Mutating a nanobody against a DUF3168 domain-containing protein

The starting design is a 119-residue nanobody (VHH) modelled against a DUF3168 domain-containing protein from Bacillaceae, with all three of its CDR loops at the interface. All structures and binding effects described here are computed, and none has been measured.

Target sequence: MSEVINKLKTVVLNQVSSEIIESNPPFVEPIVSSVVYILTAPFDLKDAYEHATYDYTNDEFEVETVQVMNERLQQIMDTLETTPSSKLGKFIIKLYLNSLSELASISESWKHLYNEVTKCLQV

Starting nanobody: EVQLLESGGGLVQPGGSLRLSCAASGRTSGIIIMAWFRQAPGKERELVSEIINFIGTYYADSVKGRFTISRDNSKNTLYLQMNSLKPEDTAVYYCNAWVWEDYREYDYWGQGTLVTVSS

Predicted starting complex, target first:
Amino acid sequence: MSEVINKLKTVVLNQVSSEIIESNPPFVEPIVSSVVYILTAPFDLKDAYEHATYDYTNDEFEVETVQVMNERLQQIMDTLETTPSSKLGKFIIKLYLNSLSELASISESWKHLYNEVTKCLQV
Amino acid sequence: EVQLLESGGGLVQPGGSLRLSCAASGRTSGIIIMAWFRQAPGKERELVSEIINFIGTYYADSVKGRFTISRDNSKNTLYLQMNSLKPEDTAVYYCNAWVWEDYREYDYWGQGTLVTVSS
């Protein structure tokens, strides 16, 4: 778990770039940790499913994972006392989606999650 | 790109009601956030209300309980129902759409519609 968290933190930190600097908040570390919290959802659910005795499909896992990721996105907006339309809220969403996109470029599982997450957020 | 067209502004007495509309056209499939902002003379533009698909709605404290944001599922149209209007609600109201498409963000604004609340 800590190795996964450190790798996800590295991915998110790499997405903090000059393109995002104008939205750069004074305390980047809490934001990075919040985005990592969203990205840990599939690992947290995998742990829960290891205790389940029933069969589950990749589709069922993916649907629930996307739901948790969307719930966590809402939770971190509340925790950071911001809204999606604010400069900070848009910075958080952009950082999240860029990090997901990077993970999607190296993993089919993350690619499926990226596609489903963006569908849910889009029209 | 997305075009946004606001309508429904006008002059109304205190305590009255108005409904603003924002019709979105063009490449609307990537819209993540739709919002209403307002700008009163001599003030900075402020968020009034927003809707994000699947997640929910938000309201500024100054409008909670009086304003309702909603979306027509069939027409790509955002609404703002404004009830119990006060003189301090006088402003130009702007529709905003924030889009994620092709791994990039885009921000679109309407031209605005004027709401005047006055005796």

Numbering is sequential along each chain rather than by an antibody scheme. CDR1 lies against the target's tail, L121 to V123, and its loop at P84 and S85. CDR2 shares both sites and reaches helical target residues N70, L73 and Q74. CDR3 follows the target helix from K90 to S101 and also meets Y114. Every mutation is in the nanobody, and each variant is made from and compared with the parent sequence, the best design up to that point.

The first variant has F to I at position 54, E to D at 101 and E to D at 105. F54 rests against target N70 and C120, E101 has no lasting contact, and E105 forms a salt bridge with target K94. Following these mutations, predicted binding is greatly enhanced, and this becomes the parent sequence. I54 keeps the old contacts, adds target L121 and hydrogen bonds through its backbone to Q74, while D105 preserves the bridge. The binder's W100 and Y103 also shift, gaining hydrogen bonds to target N98 and S101, respectively, and each giving up an interaction with Y114. Isoleucine may fit better than a flat ring, but no mutation can be credited alone.

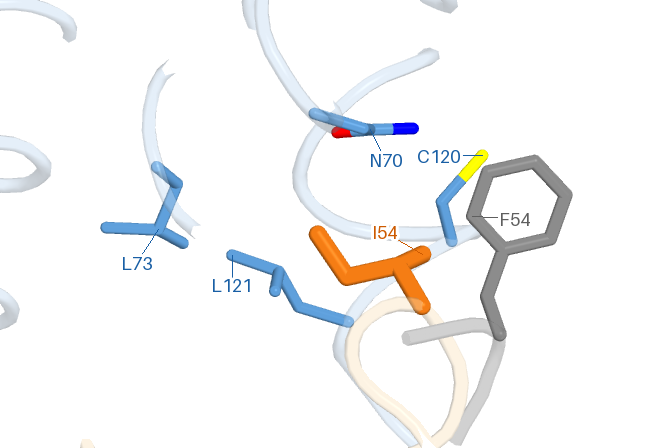
F to I at position 54 near target N70, C120 and L121, with the old side chain gray, the new one orange and target residues blue. The close-ups each come from a single predicted structure, whose polar contacts are dashed; the text counts only contacts that most of the models share.

Next come I to Y at position 31, E to I at 50 and Y to L at 103. I31 makes a backbone hydrogen bond with target V123, E50 hydrogen bonds to S85, and Y103 does so to S101 and E102. Introduce these mutations and what you get is a steep decline in predicted binding, with no reliable placement on the target. The side chains at 50 and 103 can no longer hydrogen bond, which may contribute.

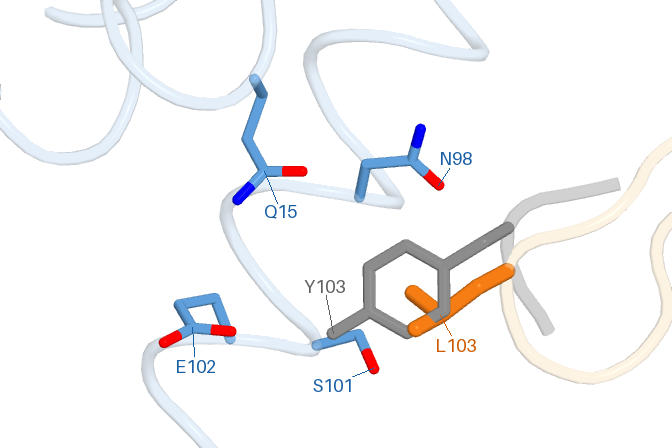
Y to L at position 103, with target N98, S101 and E102.

Another variant combines I to L at position 32, I to W at 33 and W to I at 100. I32 touches target Q122 and I33 touches P84, while W100 lies against K94, L97 and Y114 and hydrogen bonds to N98. Against the parent sequence, it is predicted to be much weaker, and its position is uncertain. Crowding at 33 and lost ring surface at 100 are both plausible causes.

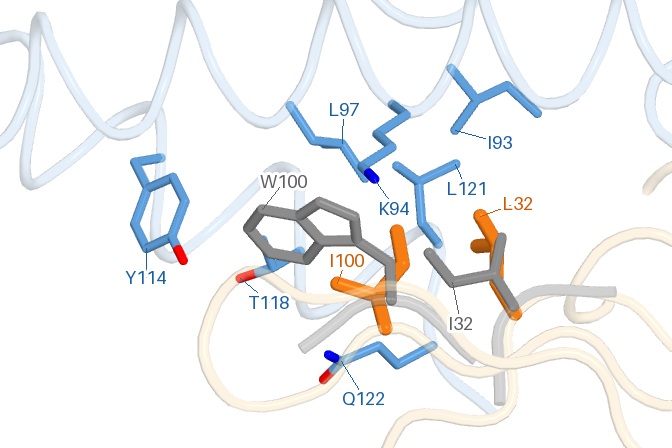
W to I at position 100 and I to L at 32, laid onto the earlier design's pose, with target K94, L97, Y114 and Q122.

Now take I to L at position 54, D to A at 102 and Y to F at 103. I54 contacts target N70, C120 and L121, D102 grazes S101, and Y103 bonds with S101 and E102. Following these mutations, modelled binding is reduced. L54 keeps only C120, although neighbouring I55 picks up target N70, and neither A102 nor F103 holds a contact. Both the branching of isoleucine and the hydroxyl of tyrosine may matter.

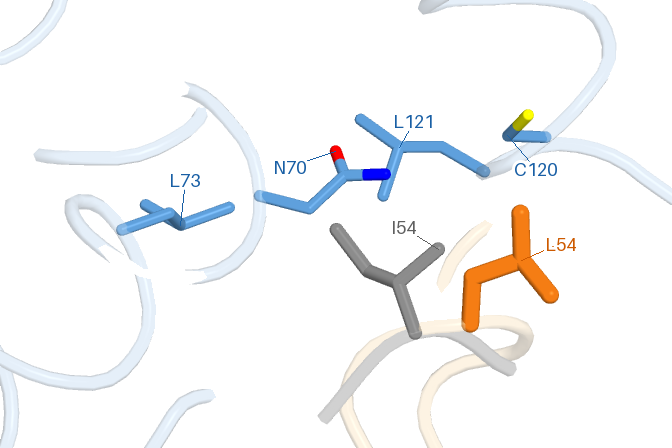
I to L at position 54, with target N70, C120 and L121.

The next mutations are E to Y at position 50, I to N at 54 and W to Y at 98. E50 meets target P84 and S85, I54 sits by C120 and L121, and W98 covers K90, I93 and K94. Introduce them and expected binding falls sharply, leaving no dependable model of the complex. A bulky ring by the loop, a polar group in a largely nonpolar spot and a smaller ring on the helix could each be responsible.

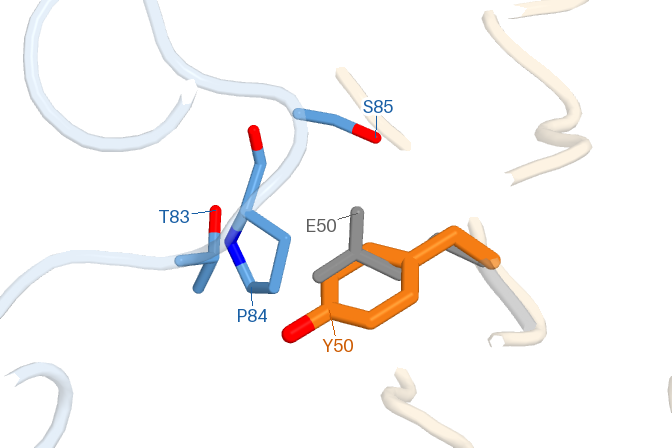
E to Y at position 50, laid onto the earlier design's pose, with target T83, P84 and S85.

W to F at position 100 is tried by itself. The tryptophan touches target K94, L97 and Y114 and hydrogen bonds to N98. Phenylalanine versus the parent sequence: weaker in the prediction. F100 retains K94 and L97 but loses Y114 and the hydrogen bond. The site appears to use both the reach of tryptophan's double ring and its NH donor, which phenylalanine lacks.

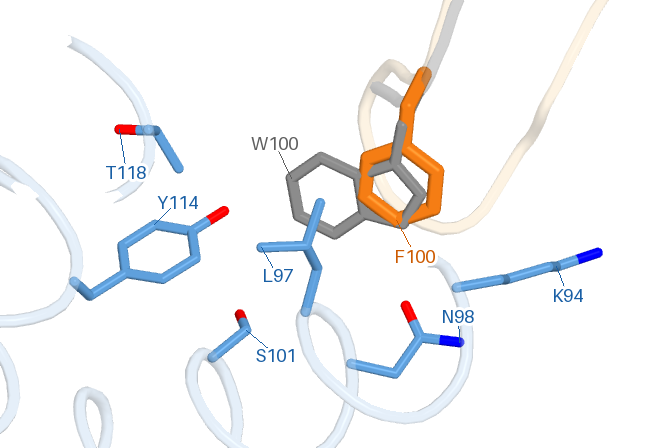
W to F at position 100, with target K94, L97, N98 and Y114.

Consider I to G at position 55, W to Y at 98 and D to Y at 107. I55 nestles against target L73 and Q74, W98 covers K90, I93 and K94, and D107 forms a salt bridge with K90. Following these mutations, computed binding is greatly reduced, and no trustworthy pose emerges. Glycine removes a hydrophobic side chain while the other two mutations alter both partners of target K90, so the losses may compound.

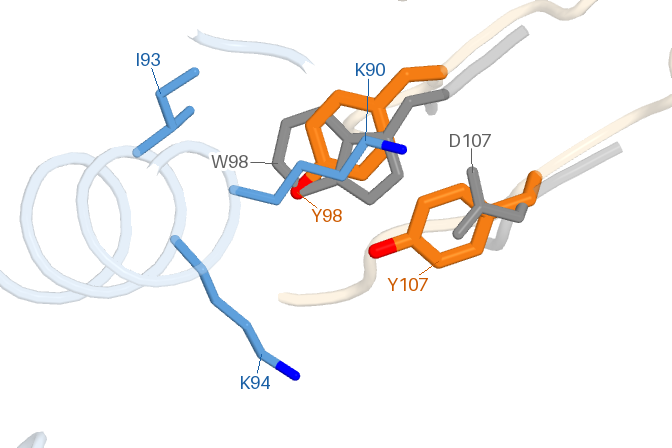
W to Y at position 98 and D to Y at 107, with target K90, I93 and K94.

Another set is I to V at position 55, D to I at 105 and D to Y at 107. I55 contacts target L73 and Q74, and the aspartates pair with K94 and K90. Introduce this set and the prediction is a large decline in binding, without a settled orientation. Valine is a modest change, so removing both negative charges opposite the lysines seems the likelier cause.

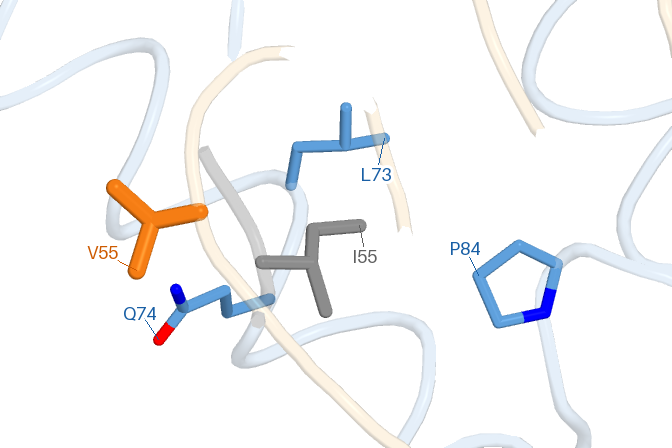
I to V at position 55, laid onto the earlier design's pose, with target L73, Q74 and P84.

W to E at position 98 replaces only the ring lying over target K90, I93 and K94. Compared with the parent sequence, predicted binding is far weaker, and the nanobody cannot be placed with confidence. An acid might seem suited to two lysines, but their long carbon stems and I93 form a nonpolar surface that tryptophan probably covers much better.

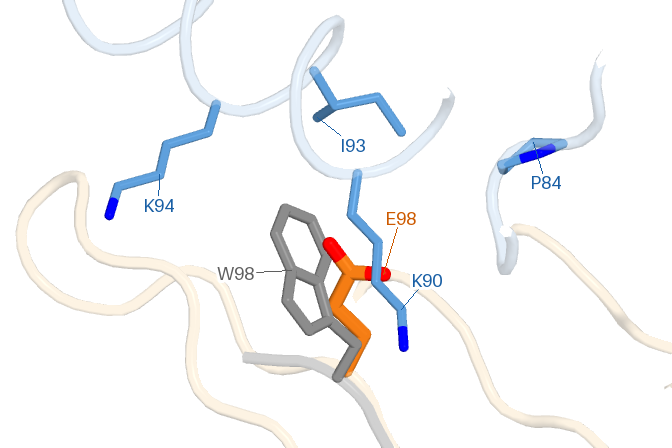
W to E at position 98, laid onto the earlier design's pose, with target K90, I93 and K94.

The following variant carries E to Y at position 50, I to F at 55 and W to S at 100. These residues meet target P84 and S85, L73 and Q74, and the patch around L97, respectively. After the mutations, modelled binding is sharply reduced, and the pose is unreliable. Since even phenylalanine falls short at 100, tiny serine is a likely liability, though the two new rings could also crowd CDR2.

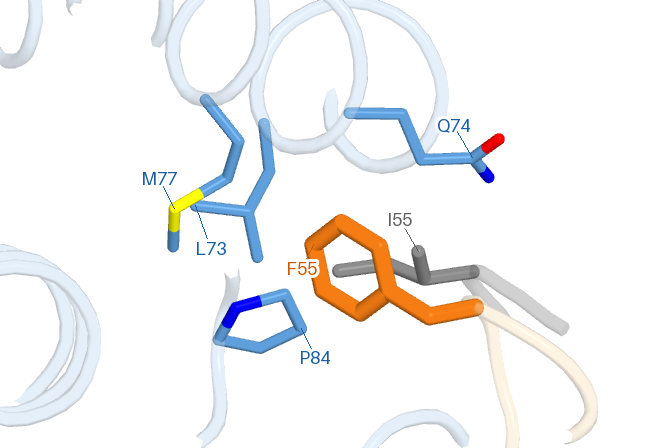
I to F at position 55, with target L73, Q74, M77 and P84.

In CDR1, one variant makes S to G at position 29, I to V at 31 and I to A at 32. S29 brushes target Q122, I31 bonds backbone to backbone with V123, and I32 leans on Q122. Introduce these and what you get is a decline in expected binding. All three new residues merely skim the target's tail, and the backbone bond disappears, though binder N96 gains a hydrogen bond to target K90. The larger side chains may help hold loop and tail together.

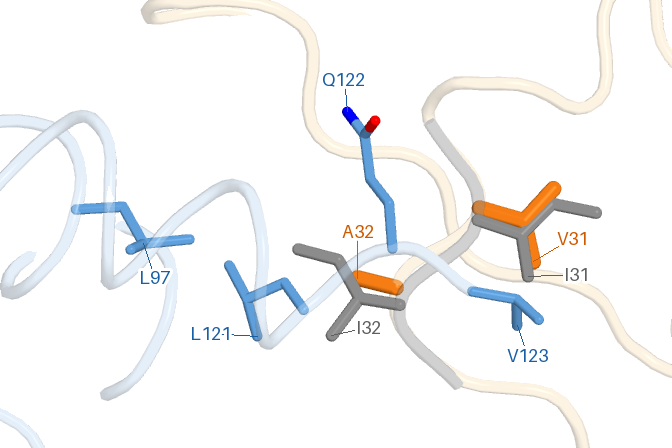
I to V at position 31 and I to A at 32, with target L121, Q122 and V123.

Next are S to A at position 29, Y to L at 103 and D to R at 105. S29 hardly reaches target Q122, Y103 bonds with S101 and E102, and D105 pairs with K94. This variant versus the parent sequence: much weaker as computed, with no convincing placement. Arginine puts a positive charge opposite a lysine, and leucine cannot replace tyrosine's hydrogen bonds, so either could be costly.

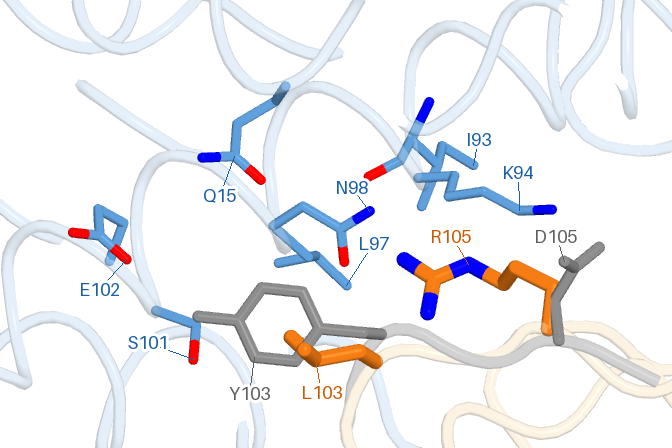
Y to L at position 103 and D to R at 105, with target K94, N98, S101 and E102.

Then come S to R at position 29, I to W at 33 and D to S at 105. S29 lies at the edge of target Q122, I33 rests on P84, and D105 bridges to K94. Following these mutations, predicted binding is greatly reduced, and the arrangement of the complex is in doubt. Tryptophan may be too large beside the proline, but the lost salt bridge and the new arginine prevent a clean attribution.

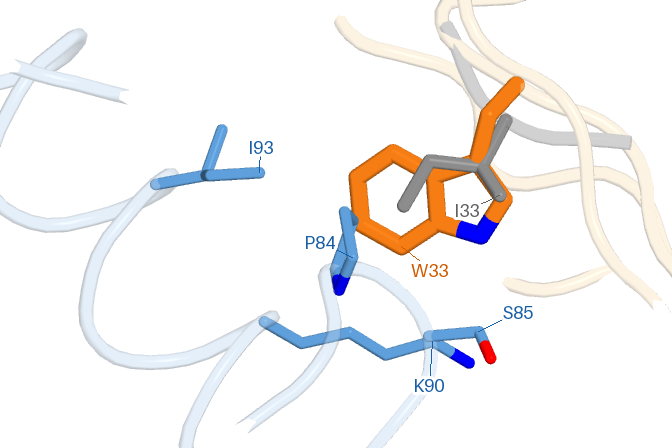
I to W at position 33, with target P84, S85, K90 and I93.

A further variant has S to A at position 29, Y to N at 103 and D to N at 105, where the old residues meet target Q122, the patch from N98 to E102, and K94. Introduce these mutations and modelled binding declines. A29 holds no contact, N103 keeps only a hydrogen bond to target S101, and N105 touches K94 without a salt bridge. The binder's W100 also loses its packing on target Y114 and moves its hydrogen bond there from N98. The amides seem to be partial substitutes, lacking tyrosine's reach and aspartate's charge.

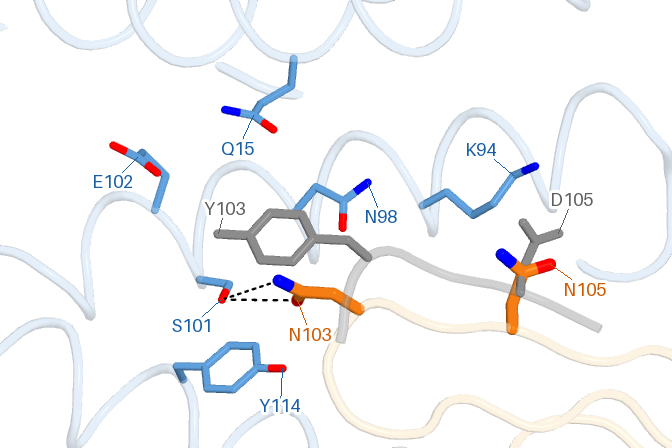
Y to N at position 103 and D to N at 105, with target K94, N98, S101 and E102.

E to S at position 50 is a single mutation. The glutamate presses against target P84 and S85 and hydrogen bonds to both the side chain and backbone of S85. Set against the parent sequence, serine is predicted to be stronger, and this variant becomes the new parent. S50 keeps just a hydrogen bond to S85, so the contacts alone do not explain the gain. Perhaps a small, neutral group avoids the cost of burying a charge, without the bulk of the isoleucine or tyrosine tried earlier.

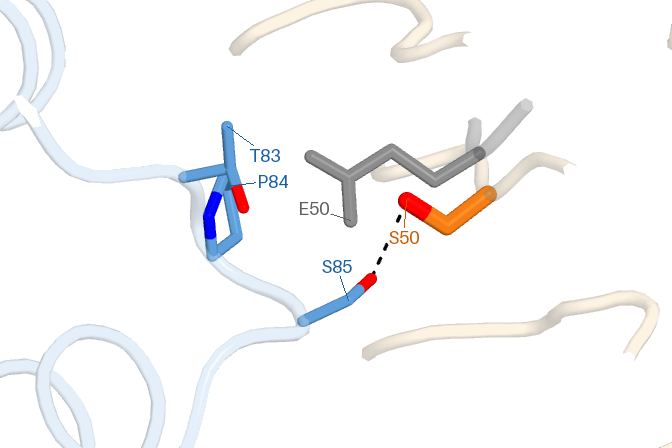
E to S at position 50, with target T83, P84 and S85.

On this background come N to K at position 53, V to I at 99 and R to E at 104. N53 hydrogen bonds to the backbone of target C120 and Q122, while V99 and R104 have no persistent contact. Following these mutations, predicted binding is enhanced, and all three are carried forward. K53 bonds to the backbone of target K119 and Q122, I99 still makes no stable contact, and E104 grazes K94. Lysine's reach toward backbone carbonyls and the charge reversal near K94 may both help, but neither is tested alone.

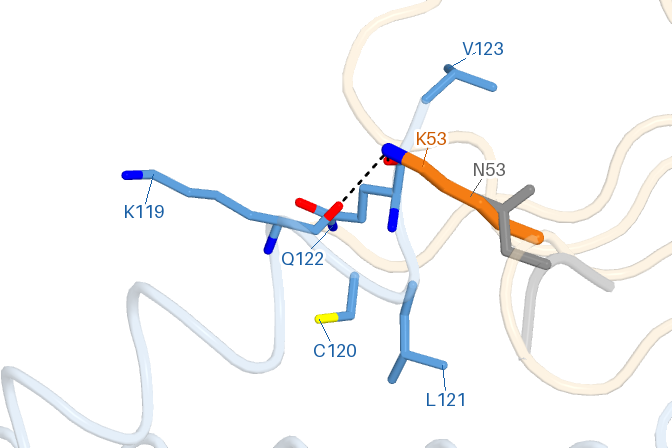
N to K at position 53, with target K119, C120 and Q122.

W to I at position 98 changes only the residue spanning target K90, I93 and K94. Introduce it and what you get is a steep decline in predicted binding, with no credible pose. Together with the glutamate result, this suggests that hydrophobicity alone is insufficient and that the site needs tryptophan's broad, flat surface.

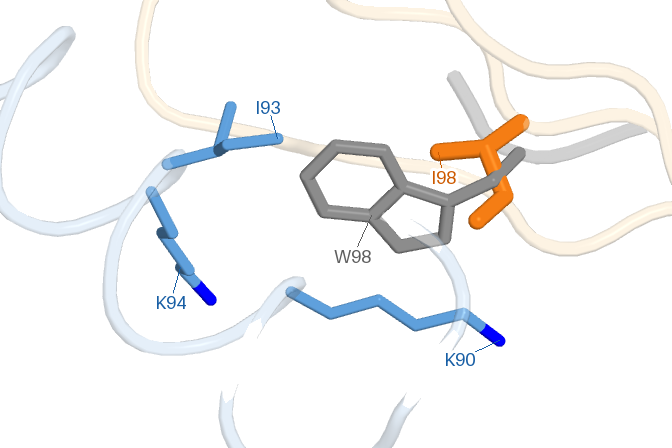
W to I at position 98, with target K90, I93 and K94.

The best design overall carries E to S at position 50, N to K at 53, F to I at 54, V to I at 99, E to D at 101, R to E at 104 and E to D at 105. It is predicted to bind far better than the starting design, and its interface is modelled with confidence.

Final nanobody: EVQLLESGGGLVQPGGSLRLSCAASGRTSGIIIMAWFRQAPGKERELVSSIIKIIGTYYADSVKGRFTISRDNSKNTLYLQMNSLKPEDTAVYYCNAWIWDDYEDYDYWGQGTLVTVSS

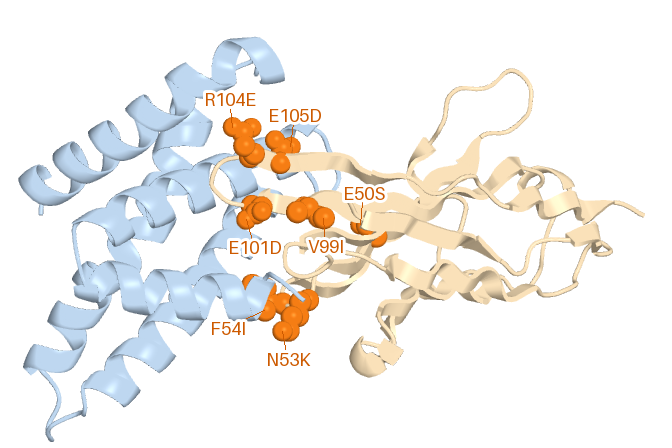
The whole final complex, with the target pale blue, the binder pale orange and side chains that differ from the start as orange spheres.

For this target, the predictions favor two binder tryptophans on the helical face: W98 over target K90, I93 and K94, and W100 against K94, L97 and Y114 with a hydrogen bond to N98. Single mutations support both, and also favor small, neutral serine over glutamate at position 50, beside target S85.

The remaining preferences are less certain because they come from combined mutations. The predictions favor aspartates at 105 and 107 opposite target K94 and K90, and tyrosine at 103 to bond with target S101 and E102. They favor isoleucines at 31 and 32 along the target's tail, at 33 by its loop, and at 54 and 55 around its C120 and L73, with lysine at 53 reaching the target backbone. They argue against replacing either tryptophan, removing or reversing the charges facing the lysines, trimming CDR1, or placing bulky rings at 33, 50 or 55.